A nanobody interface with a bacterial carrier domain-containing protein

A serine at the start of a helix, flanked by an aspartate and a phenylalanine, was the landmark of the site on the target, a bacterial carrier domain-containing protein. All structures and effects on binding described here were computed, and none was measured.

Target sequence: MKHEQLVREFFARNAASSLPEGQDGLDVYYLDAGLIDSFGIVTMISDFESALGITFTAEDMQSYEFQTVGGLIGILDRLAASSAA

Starting nanobody: EVQLVESGGGVVQPGGSLRLSCAASGSIANILFMAWYRQAPGKQRELVALIMGDKPIYSADSVKGRFTISRVNAKDTVYLQMNSLRPEDTALYYCYMLSRPGGPLVEYWGQGTLVTVSS

Co-folded model of the target and the binder:
Amino acid sequence: MKHEQLVREFFARNAASSLPEGQDGLDVYYLDAGLIDSFGIVTMISDFESALGITFTAEDMQSYEFQTVGGLIGILDRLAASSAA
Amino acid sequence: EVQLVESGGGVVQPGGSLRLSCAASGSIANILFMAWYRQAPGKQRELVALIMGDKPIYSADSVKGRFTISRVNAKDTVYLQMNSLRPEDTALYYCYMLSRPGGPLVEYWGQGTLVTVSS
């Protein structure tokens, strides 16, 4: 997972609660856990797109993967690899 | 130029129901998600429920089991079904849509519809 640190740092800056270490943290549904605030999802999308030079698609955002920390990292890894290649 | 228009707000007794609706005044290309926010007097605006495509993916703990976000197929219309209303649900309710019609993200906000729950 190339972007795990980036994602964990994003949630550390924005979260009221800490993300568990390891796989337990990857399975977290970050909206339900309150890891981003009411307006944070737009900021999250913007920040990752800017940092990685990627664009989320509507299909990516509608996926179940988009809802968890680990799934989000997987989407970022795929999109960044596609952009760089 | 495109505006979101909410409707369905009003005054209701505790335990009552309301359905809010929100429609765009024109076409919005490439909607990424739709949501309802609310702002109670003296409080910060808060996310109530969020839908991506046809999947409701979030609702606030304070409204879980009582409020349902949905959309009309093939239209830029979003609903909030509010059941078992409580006085603490009294707020101005805002419709929100995030889109990407070209390169940049574009946010759309409604002017709000007032919901008052009063005995």

Residues were numbered sequentially along each chain, without an antibody scheme. Each round compared one mutation in the binder with the incumbent, the best design up to that point.

1. The first round put histidine in place of Leu105, a CDR3 residue that grazed the target's Ile45, Ser46 and Glu49. The mutation was predicted to be strongly deleterious and was discarded. The complex could not be modelled reliably, so no new contacts could be assigned, but a polar ring may have suited this partly apolar helix face poorly.

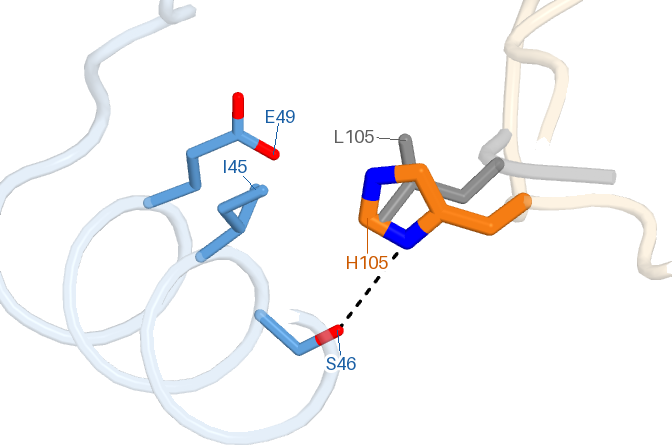
Histidine (orange) in place of Leu105 (gray), with target Ile45, Ser46 and Glu49 in blue. The close-ups each come from a single predicted structure, whose polar contacts are dashed; the text goes by what most predictions agree on, which may be fewer bonds.

2. Phenylalanine was tried in place of Tyr58, which lay in CDR2 against target Leu31 and Asp32. The predicted effect was neutral, and tyrosine stayed. The new ring kept Leu31 but lost Asp32, suggesting that the hydroxyl contributed little.

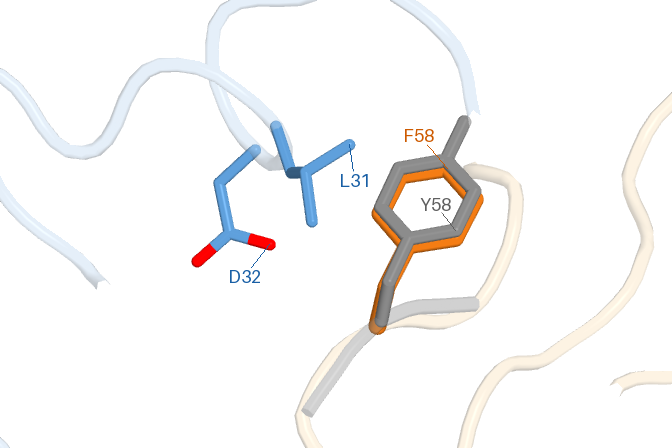
Phenylalanine in place of Tyr58, beside target Leu31 and Asp32.

3. In CDR1, threonine was introduced in place of Leu32, which rested on target Ala58 and Met61. The variant ranked about level with the incumbent and was not kept. Threonine preserved both contacts, and its backbone and that of binder Ile31 hydrogen-bonded to target Gln62. Binder Arg100 left target Thr55 for Met61 and the Phe56 backbone. The added bonds may only have offset the loss of hydrophobic surface.

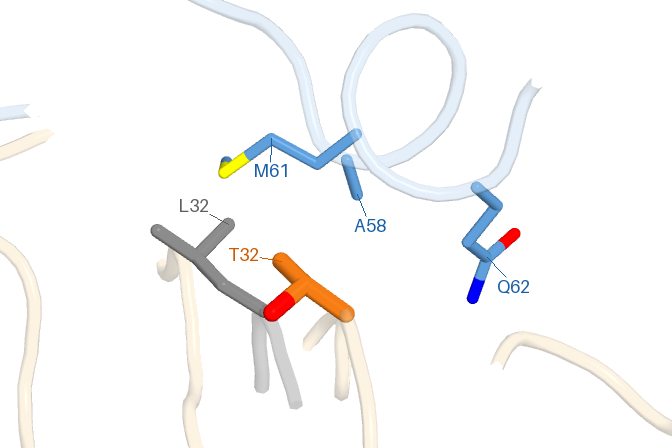
Threonine in place of Leu32, with target Ala58, Met61 and Gln62.

4. This round put tryptophan in place of Tyr96, a CDR3 residue that scarcely reached target Val42. The mutation was predicted to stabilize the complex, and the variant became the incumbent. Tryptophan lay against target Ser38, which gained a hydrogen bond from binder Tyr37, while binder Leu47 moved from that serine to target Asp37. Binder Phe33 reached target Phe66, and binder Met52 lost both Phe66 and Met61. The larger ring probably filled space beside the serine and reseated its neighbours.

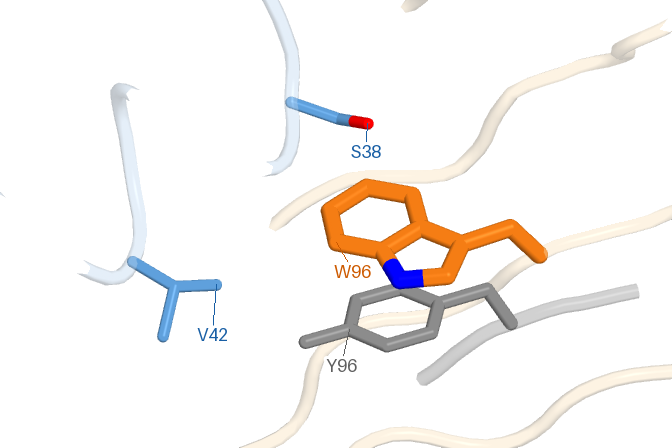
Tryptophan in place of Tyr96, near target Ser38 and Val42.

5. Alanine was tested in place of Leu50, a CDR2 residue in marginal contact with target Ile41. The design ranked far lower, so leucine remained. Alanine made no consistent contact, and binder Tyr58 lost target Gly34. Leucine may have supported the surrounding binder side chains, a role its direct contacts would understate.

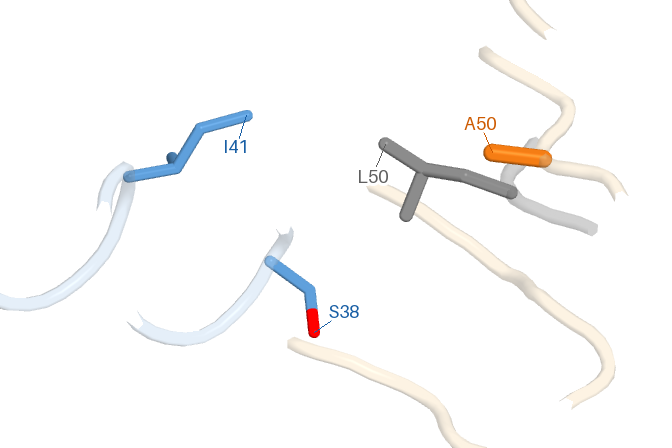
Alanine in place of Leu50, with target Ser38 and Ile41.

6. Histidine was again put in place of Leu105, which now sat against target Val42 and Ile45. The variant was expected to be a weaker binder and was set aside. Histidine kept Ile45 and exchanged Val42 for target Met61. These apolar partners presumably offered the imidazole no compensation for the water it shed.

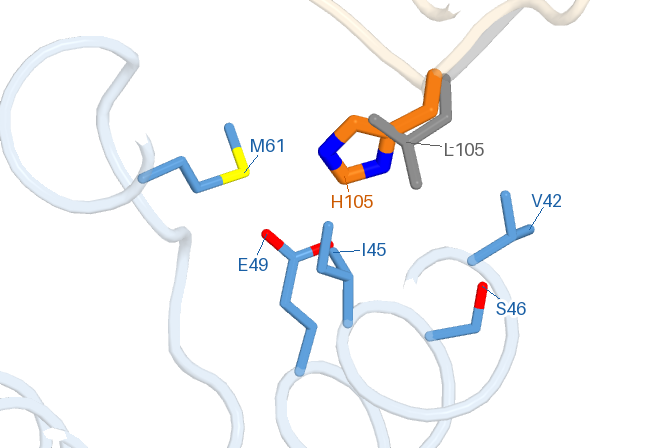
Histidine in place of Leu105, among target Val42, Ile45, Ser46, Glu49 and Met61.

7. Threonine was retried in place of Leu32, which still touched target Ala58 and Met61. The mutation was predicted to be beneficial and was carried forward with Trp96. Threonine held both contacts and added target Gln62. Binder Asn30, Phe33 and Leu98 gained target Ala58, Leu31 and Met61, respectively, although binder Trp109 lost target Phe39. Since the same mutation had been neutral before Trp96, the smaller side chain perhaps allowed a closer fit only in the reseated interface.

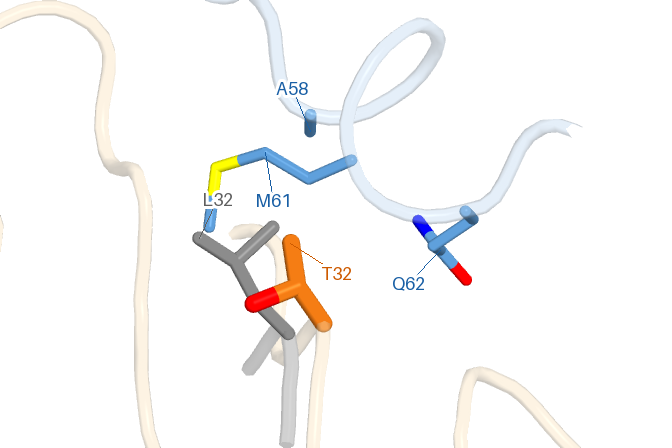
Threonine in place of Leu32, beside target Ala58, Met61 and Gln62.

8. Phenylalanine was introduced in place of Leu50, which still only brushed target Ile41. It was predicted to destabilize the complex and was dropped. The ring reached target Leu31, Ser38 and Ile41, but binder Phe33, Leu98 and Leu105 lost target Leu31, Met61 and Val42, respectively. Taken with the alanine result, this suggested a space sized for leucine, where extra bulk displaced other contacts.

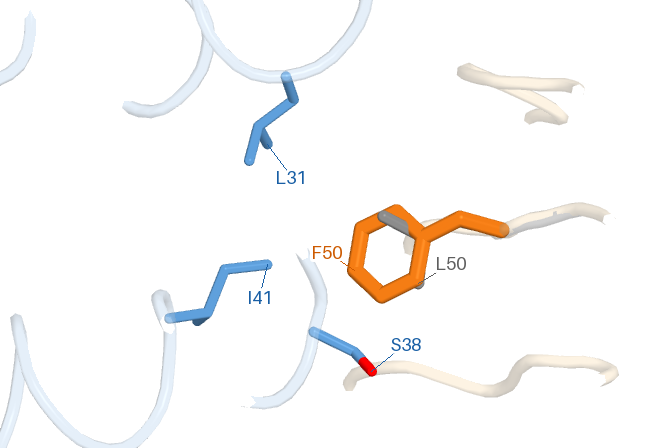
Phenylalanine in place of Leu50, with target Leu31, Ser38 and Ile41.

9. The next mutation was valine in place of Ile31, a CDR1 residue at the fringe of target Gln62. The ranking hardly moved, and the incumbent stood. Valine made the same glancing contact, so the extra carbon of isoleucine appeared dispensable.

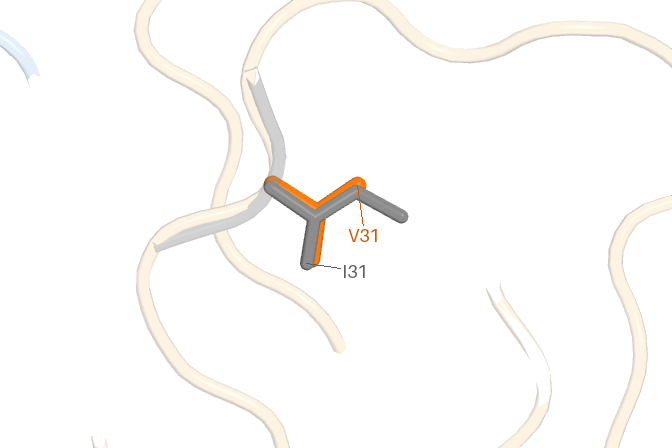
Valine in place of Ile31, with no target residue close enough to be drawn.

10. Valine was tried in place of Leu105, which by now touched target Val42, Ile45 and Met61. The mutation was predicted to be neutral and was not adopted. Valine gave up Val42 but retained the other two. Set against the histidine rounds, this implied that aliphatic character mattered more here than length.

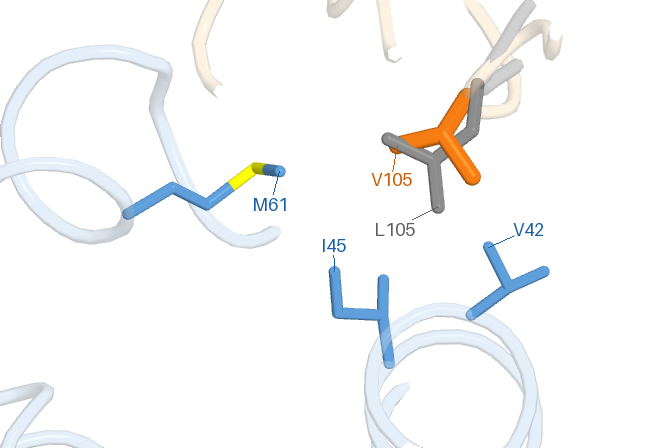
Valine in place of Leu105, near target Val42, Ile45 and Met61.

11. In CDR2, histidine was put in place of Met52, which lay against target Gln62 and Gln67. A much weaker binder was expected, and methionine was retained. Histidine kept both contacts and hydrogen-bonded to Gln67 and the backbone of target Met61, while the backbone of binder Ile31 bonded to Gln62. However, binder Thr32 lost target Ala58, and binder Phe33 lost Met61. The new bonds apparently could not repay the packing that a flexible, apolar side chain had allowed.

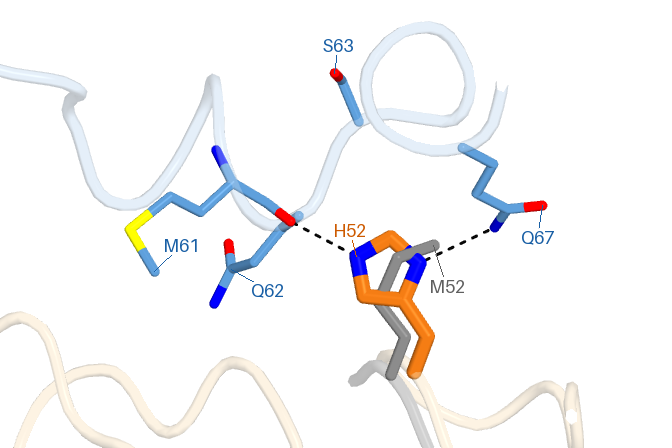
Histidine in place of Met52, with target Met61, Gln62, Ser63 and Gln67.

12. Leucine was tested in place of Arg100 in CDR3. On the target, the arginine formed a salt bridge with Glu49, hydrogen-bonded to the Phe56 backbone and leaned on Ala58 and Met61. The variant ranked far lower and was rejected. Leucine touched only target Thr57 and Ala58, and binder Leu98 lost Met61. The likely cause was removal of the guanidinium group, which had satisfied both a carboxylate and a backbone carbonyl.

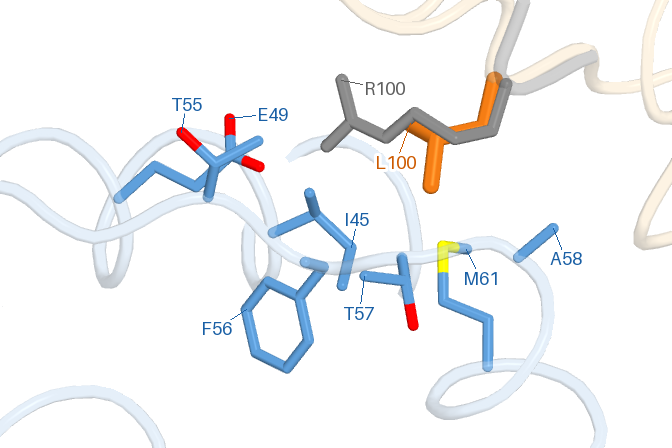
Leucine in place of Arg100, with target residues including Glu49, Phe56, Thr57, Ala58 and Met61.

13. This round put lysine in place of Ile31, which only skimmed target Gln62. The mutation was predicted to be deleterious, and isoleucine stayed. Lysine touched Gln62 just as faintly, so the contacts did not explain the result.

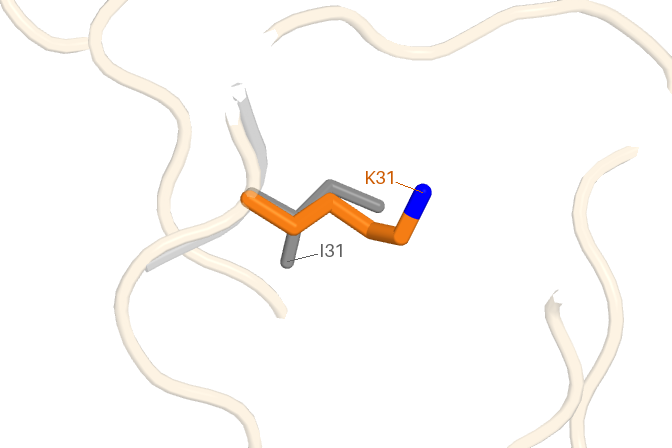
Lysine in place of Ile31, with no target residue near enough to be shown.

14. Phenylalanine was tried again in place of Tyr58, whose target partners were now Asp32 and Gly34. Predicted binding was essentially unchanged, and the incumbent remained. Phenylalanine kept Gly34 and lost Asp32, again suggesting that the tyrosine's contact with the aspartate was worth little.

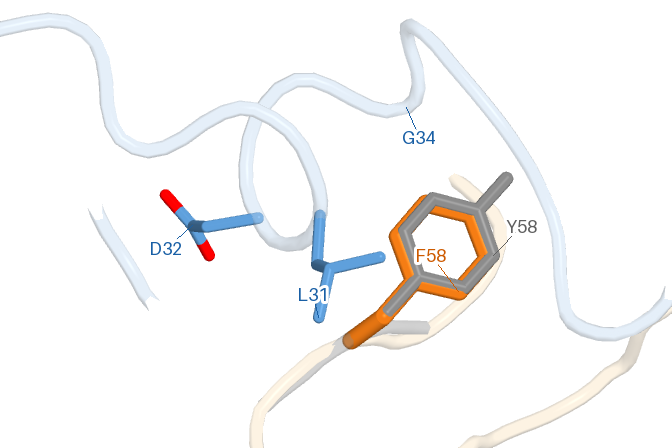
Phenylalanine in place of Tyr58, near target Leu31, Asp32 and Gly34.

15. Isoleucine was introduced in place of Phe33, a CDR1 residue nestled among target Leu31, Ile41, Met61 and Phe66. The mutation was predicted to destabilize the complex and was not kept. Isoleucine reached only Ile41. Binder Met52 gained Phe66, and target Val42 gained binder Trp96 while losing binder Leu105. A branched side chain probably could not span this hydrophobic patch as the flat ring had.

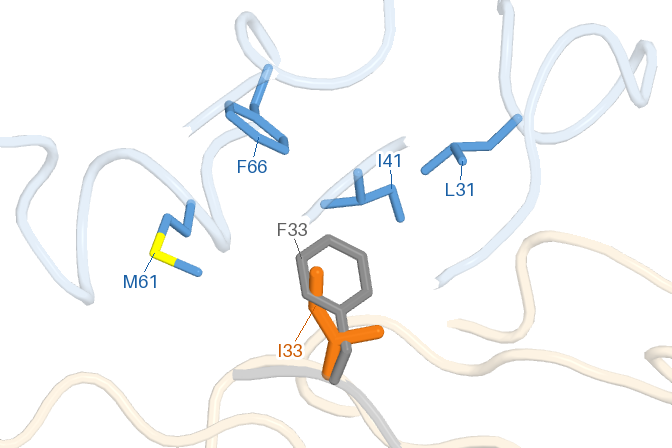
Isoleucine in place of Phe33, with target Leu31, Ile41, Met61 and Phe66.

16. Lysine was put in place of Ile57, a CDR2 residue resting on target Leu31. The variant was expected to be a stronger binder and became the incumbent. Lysine retained Leu31, formed a salt bridge and a backbone-to-backbone hydrogen bond with target Asp32, and both touched and hydrogen-bonded to target Gln67. Binder Leu50 also settled against target Ile41. The methylene chain of lysine plausibly preserved the apolar contact while its amine reached polar partners.

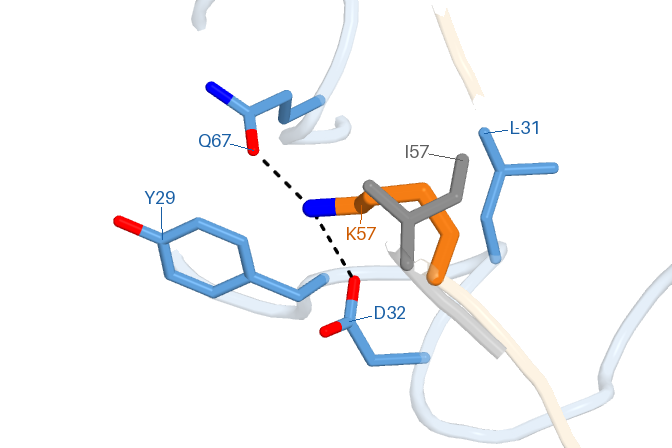
Lysine in place of Ile57, among target Tyr29, Leu31, Asp32 and Gln67.

The best design overall carried threonine in place of Leu32, lysine in place of Ile57 and tryptophan in place of Tyr96. It ranked far higher than the starting nanobody, and its interface was predicted with confidence.

Final nanobody: EVQLVESGGGVVQPGGSLRLSCAASGSIANITFMAWYRQAPGKQRELVALIMGDKPKYSADSVKGRFTISRVNAKDTVYLQMNSLRPEDTALYYCWMLSRPGGPLVEYWGQGTLVTVSS

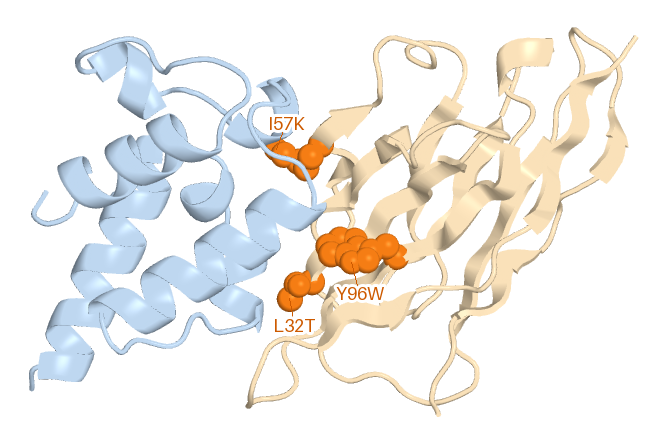
The final complex, with the target in pale blue, the binder in pale orange and the side chains that differ from the start as orange spheres.

Against this target, the predictions favored a hydrophobic centre flanked by positive charges. At the centre, they favored aromatic Phe33 on the target's Leu31, Ile41, Met61 and Phe66, and Trp96 against target Ser38. Around these, the binder fared best with a medium-sized leucine at 50, a flexible methionine at 52, an aliphatic residue at 105 and, once Trp96 was present, threonine at 32. On the flanks, binder Arg100 and Lys57 paired with target Glu49 and Asp32, respectively. Valine at binder position 31 or 105 and phenylalanine at 58 were tolerated. The predictions disfavored histidine at 52 or 105, alanine or phenylalanine at 50, lysine at 31, and loss of the ring at 33 or the arginine at 100. New hydrogen bonds or contacts did not by themselves improve predicted binding, particularly when packing elsewhere gave way.